Minibinder design against an Arthrobacter TfoX/Sxy family protein

The target was a TfoX/Sxy family protein from Arthrobacter.

Target sequence: MNDDDAARRRAQRAEAGARLERLAGGLLEHAGVGRTTMFGSAAISVNGKLFALLDREGRLMVKVPAVRAAHLVAEGTAVAARIGRGTAREWVSIEPEESGTADQDREWSALLLEAYDYAVRLQADSSDAAPD

Starting binder sequence: SDALYRQIDEVRDELRRRPYNRRILGMFEYLYAGLPAVDPDNPDDVAYARYLLRRIIRAMAAQ

Computed backbone of the complex, before any changes:
Amino acid sequence: MNDDDAARRRAQRAEAGARLERLAGGLLEHAGVGRTTMFGSAAISVNGKLFALLDREGRLMVKVPAVRAAHLVAEGTAVAARIGRGTAREWVSIEPEESGTADQDREWSALLLEAYDYAVRLQADSSDAAPD
Amino acid sequence: SDALYRQIDEVRDELRRRPYNRRILGMFEYLYAGLPAVDPDNPDDVAYARYLLRRIIRAMAAQ
């Protein structure tokens, strides 16, 4: 990979990071919601559990129920996230589009809220079901 | 070819087969979700992913 391609990728990831922080602003005010970085990419968690992050290409990844992930893929809104040598059933990846639009912002905002809600539900269910 | 990712898959399979405490499961979930952010051409990213995995494996062995 040459220097121009690396610089373009870093810029794309930084732009996606700024978009993620802007669109997650309301969620970041909720109790337990935090911002972090994973391998230099922006990520958001609730009580230490990641529910949104950017991959190395600046794609938004969100964790949603497996049935919802399958619907998003079938609609063409997202693709199943590739992790290691397989795919994750609850993680989907959404391409950042050139130049943000109101439609693009609404899509990311809706998915961030879905992922946040799912993460909170998982934690409530886990503390009821999982022994320590 | 890709020994790191093979080990990660093996750990995932072990975590699905046998119960481990929440700390270990959380450590793995954190690493696993972050893997798409790893730049394979950045040796610091690869080293950190390997470090996290080794910590998980050591914790599993101590349980």

All structures and effects on binding described here were predicted by computer, not measured.

Round 1. Binder Leu31 to Ile, Tyr32 to Arg and Ala37 to Leu together underperformed the starting baseline in silico. Arg32 still lay against target Ile83, and Leu37 reached further, to target Met38 and Leu53. However, binder Pro36 lost its backbone hydrogen bond to target Arg56, so the extra bulk may have displaced the end of the binder's second helix.

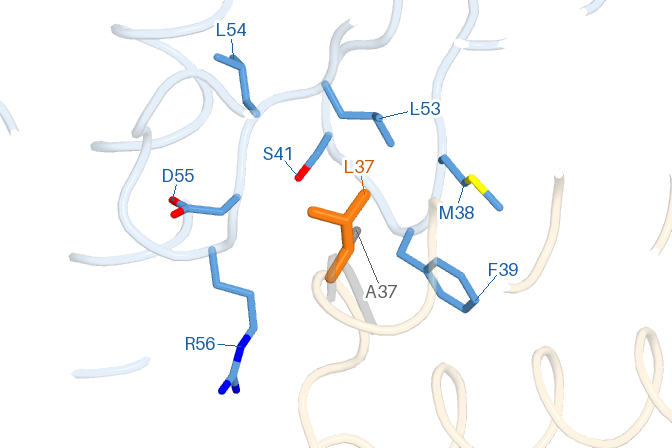
Ala37 to Leu near target Met38, Phe39, Leu53 and Asp55, with the old side chain gray, the new one orange and target residues blue. The close-ups each come from a single predicted structure, whose polar contacts are dashed; the text follows the consensus of the predictions, so the two can differ.

Round 2. Tyr30 to Phe, Tyr32 to Trp and Pro36 to Gly were predicted to be harmless, and the baseline stood. The new rings kept the old contacts, Phe30 with target Met38 and Leu50, and Trp32 with target Ile83. Gly36 gave up packing against target Met61 and Ile83 but retained the backbone bond to Arg56, which suggests that the proline ring was dispensable here.

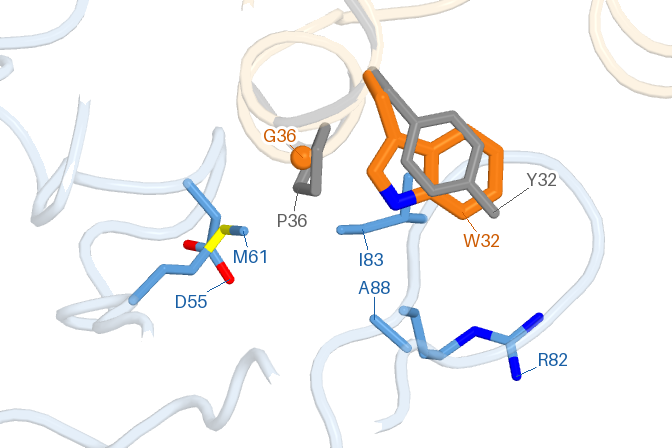
Pro36 to Gly and Tyr32 to Trp beside target Met61 and Ile83.

Round 3. Ala33 to Gly, Ala37 to Glu and Asp39 to Glu brought a large predicted loss. The binder could not be placed reliably, leaving no new contacts to read. Plausibly, Gly33 removed packing on target Trp91 and loosened the helix, while Glu37 brought like charge toward target Asp55.

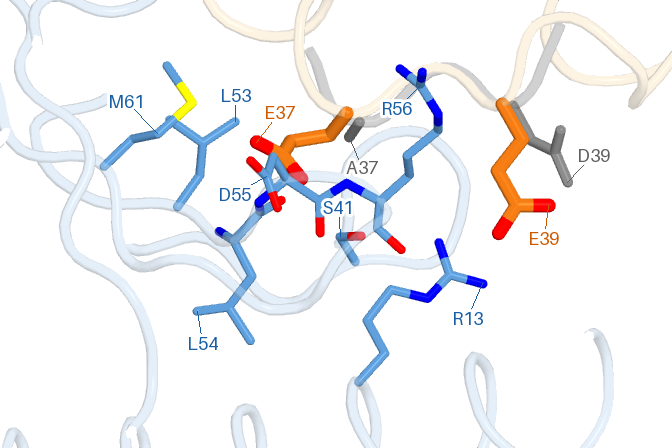
Ala37 to Glu and Asp39 to Glu, overlaid on the baseline pose near target Asp55 and Arg56.

Round 4. Gly26 to Arg, in the second helix, was expected to hurt. The glycine had grazed target Lys49, and the arginine only brushed target Asn47, while binder Ala33 lost contact with target Trp91. The helix may have shifted, but the contacts offered no clear cause.

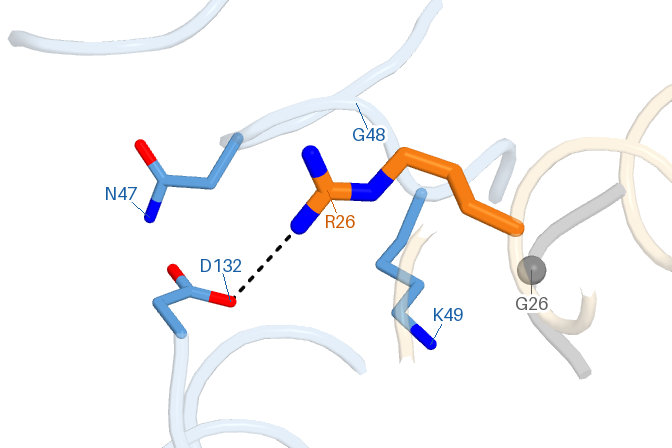
Gly26 to Arg near target Asn47, Gly48 and Lys49.

Round 5. With Ala33 to Leu, Gly34 to Ala and Ala37 to Lys, the modelled interaction got weaker. Leu33 added target Leu50 to its Trp91 contact, Ala34 met target Phe39, and Lys37 hydrogen-bonded to target Ser41, Ala42 and Leu54. Binder Tyr30, meanwhile, came off target Leu50. Burying a lysine's charge may have cost more than its bonds returned.

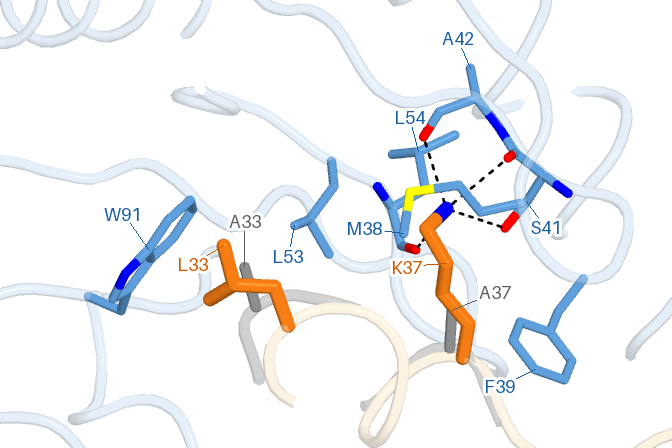
Ala37 to Lys and Ala33 to Leu among target Phe39, Ser41, Leu54 and Trp91.

Round 6. Asp9 to Gln, Tyr32 to Ser and Pro36 to Arg underperformed badly in silico, yielding no trustworthy pose. Binder Tyr32 and Pro36 had both covered target Ile83, and a small polar residue and a long charged one were probably poor partners for that hydrophobic side chain.

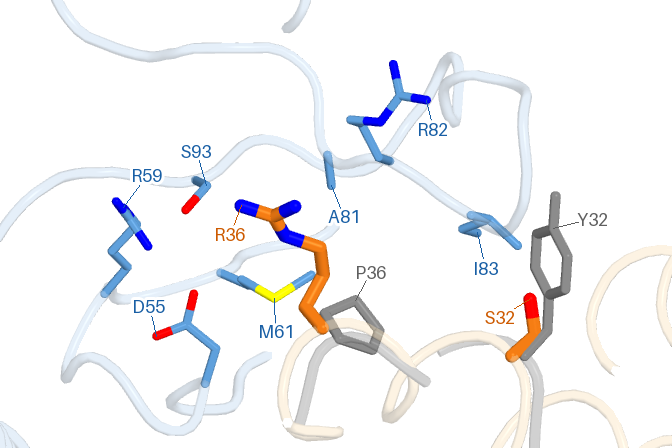
Pro36 to Arg and Tyr32 to Ser near target Met61, Arg82 and Ile83.

Round 7. Asp9 to Trp, in the first helix, made no appreciable predicted difference and was not kept. The aspartate had only skimmed target Arg85, whereas the indole rested on target Ile83 and Gly84. Extra packing on this loop seemed to be worth little.

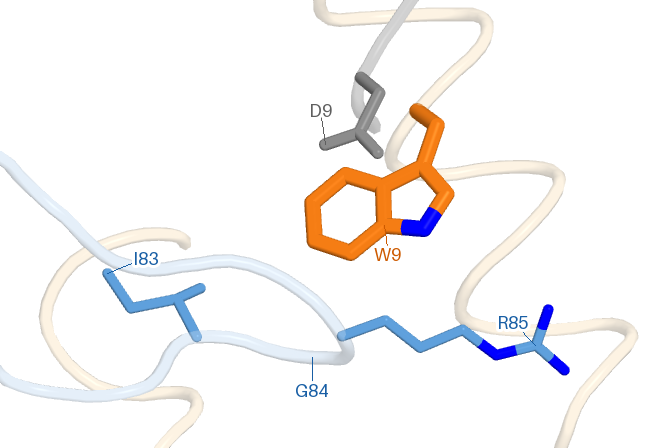
Asp9 to Trp beside target Ile83, Gly84 and Arg85.

Round 8. Tyr30 to Asn produced a large predicted gain and became the baseline. The tyrosine, in the second helix, had packed against target Met38 and Leu50. Asparagine kept the Leu50 contact and hydrogen-bonded to the backbone of target Gly48 and Leu50. Its short amide, able both to donate and to accept, probably satisfied main-chain groups that the ring could not.

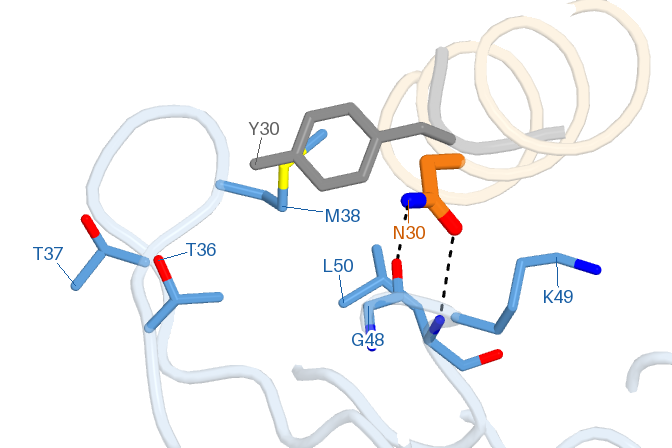
Tyr30 to Asn beside target Met38, Gly48, Lys49 and Leu50.

Round 9. Arg12 to Ala, Asn30 to Phe and Ala33 to Val were predicted to be very harmful. Binder position 12 had no lasting target contact in either form, and Val33 still met target Trp91. Phe30 leaned on target Met38 and forfeited the asparagine's backbone bonds, making it the likeliest cause.

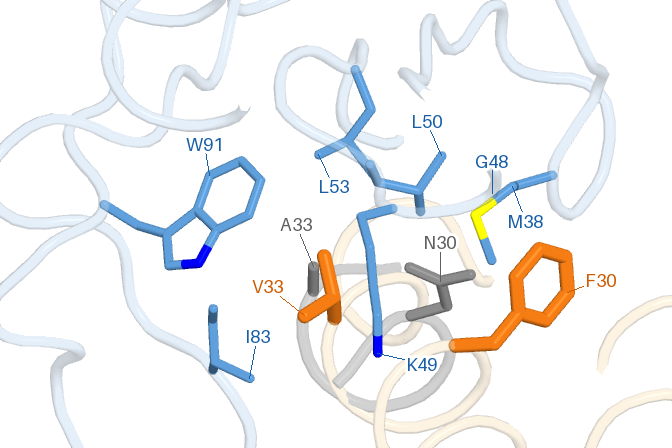
Ala33 to Val and Asn30 to Phe near target Met38, Leu50 and Trp91.

Round 10. Arg12 to Glu, Asp39 to Thr and Ala49 to Thr gave a predicted loss. Glu12 stayed clear of the target, and Thr39, like the aspartate, hardly reached target Arg56, which binder Pro40 no longer packed against. In the third helix, Thr49 nearly lost the alanine's contact with target Phe39. Either loosening could have contributed.

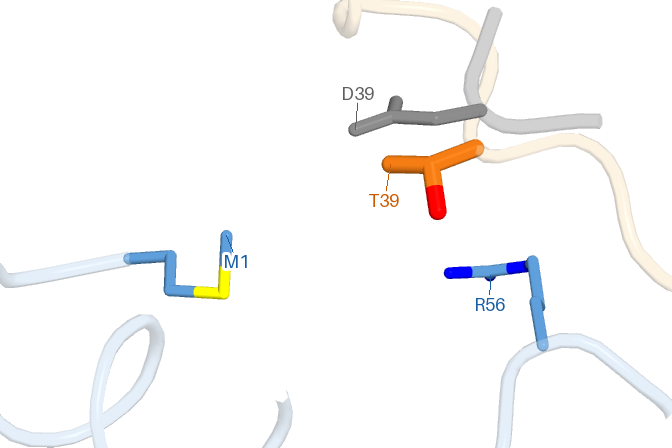
Asp39 to Thr with target Met1 and Arg56.

Round 11. Asn30 to Glu, Gly34 to Leu and Asp45 to Glu left the modelled interaction much weaker, with no dependable placement of the binder. Glutamate at 30 could not donate hydrogen bonds as the amide could, and Leu34 may have crowded target Met38 and Phe39, although these effects could not be separated.

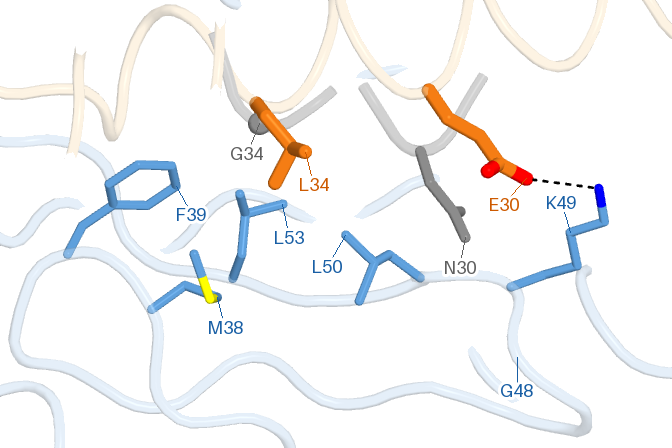
Asn30 to Glu and Gly34 to Leu near target Met38, Phe39, Gly48 and Leu50.

Round 12. Ala33 to Val, Gly34 to Ala and Val38 to Ile outperformed the baseline in silico, and all were carried forward. Val33 touched target Ile83 as well as Trp91. Ala34 packed against target Met38 and Phe39, which the glycine had scarcely reached, and Ile38 kept the loop's contact with that phenylalanine. The backbone of binder Ala37 also gained a hydrogen bond to target Arg13. Small nonpolar additions probably tightened the fit, though none could be credited alone.

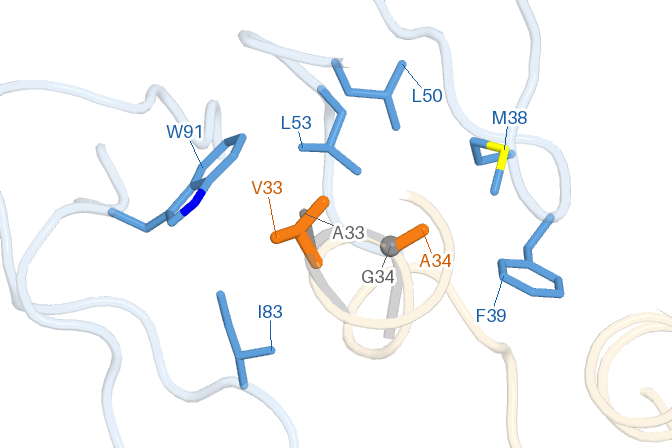
Ala33 to Val and Gly34 to Ala against target Met38, Phe39, Ile83 and Trp91.

Round 13. Ala34 to Phe was predicted to be harmful. The ring reached well beyond target Met38 and Phe39, to Thr36, Ser41, Ala43, Leu50 and Leu53, but binder Asn30 lost its hydrogen bond to the backbone of target Leu50. The added bulk apparently came at the expense of a more valuable polar contact one helical turn away.

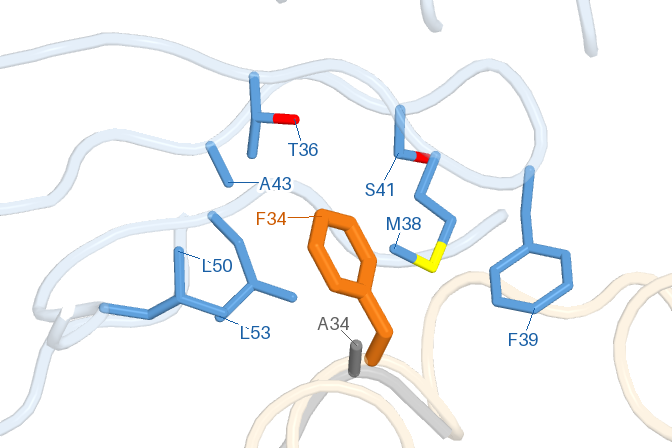
Ala34 to Phe among target Met38, Phe39, Leu50 and Leu53.

Round 14. Arg22 to Asp, Gly26 to Tyr and Asn30 to Phe were expected to hurt severely. Asp22 lost the arginine's hydrogen bond to the backbone of target Ser126, and Tyr26 settled on target Gly48. Phe30 packed on target Met38 and Leu50 without the amide's bonds. As in round 9, their removal was a likely contributor.

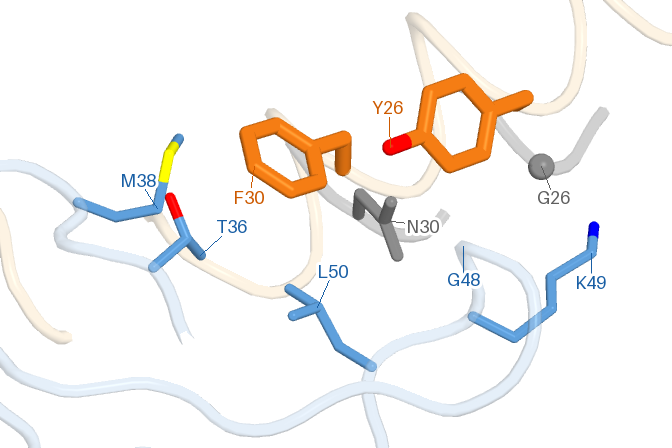
Asn30 to Phe and Gly26 to Tyr near target Met38, Gly48 and Leu50.

Round 15. Asp45 to Asn was neutral in silico, so the baseline kept its aspartate. Both side chains lay against target Phe39 from the third helix, suggesting that the charge mattered little.

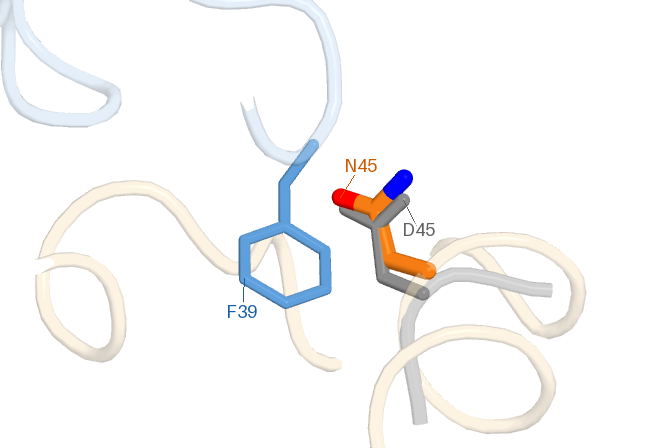
Asp45 to Asn beside target Phe39.

Round 16. Tyr48 to Lys was predicted to be harmless but no help, and it was not adopted. The lysine packed on target Phe39 as the tyrosine had, presumably through its aliphatic stem.

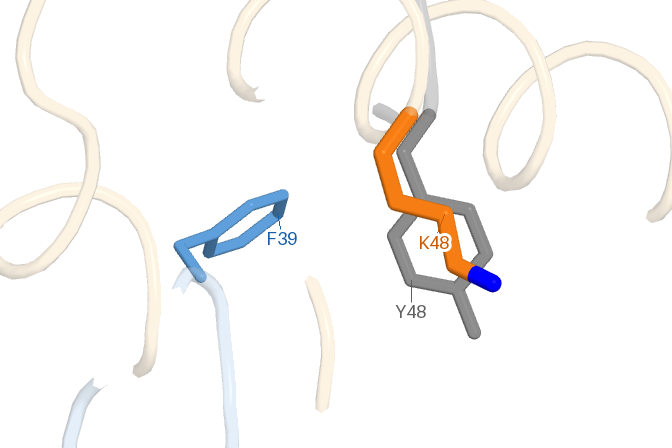
Tyr48 to Lys beside target Phe39.

The best design was that of round 12, carrying Tyr30 to Asn, Ala33 to Val, Gly34 to Ala and Val38 to Ile. It far outperformed the start in silico, with a confidently predicted interface.

Final binder sequence: SDALYRQIDEVRDELRRRPYNRRILGMFENLYVALPAIDPDNPDDVAYARYLLRRIIRAMAAQ

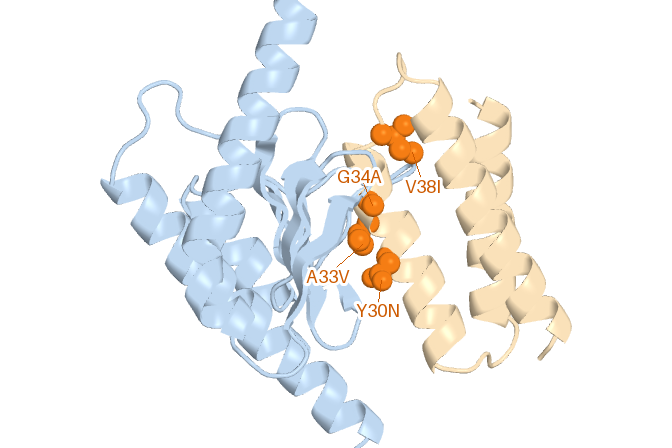
The final complex, with the target pale blue, the binder pale orange and the substituted side chains as orange spheres.

The predictions most clearly favored asparagine at binder position 30, bonded to the backbone of target Gly48 and Leu50. Next came modest nonpolar side chains, tested as a group: Val33 against target Ile83 and Trp91, Ala34 against target Met38 and Phe39, and Ile38 against Phe39. Binder Ala37, Asp45, Tyr48 and Ala49 also surrounded that phenylalanine, with some freedom at 45 and 48. An aromatic residue at 32 suited target Ile83, and the backbone at 36 bonded to target Arg56. Salt bridges from binder Asp9 to target Arg85 and from Glu29 to target Lys63 were present, though the former seemed expendable and the latter went untested.

The predictions disfavored phenylalanine at binder position 34 and arginine at 26. Every variant that replaced Asn30, or put a larger residue at 37, also fared worse, though always alongside other substitutions. On this evidence, added bulk was best avoided wherever it disturbed the hydrogen bonds to the target's backbone.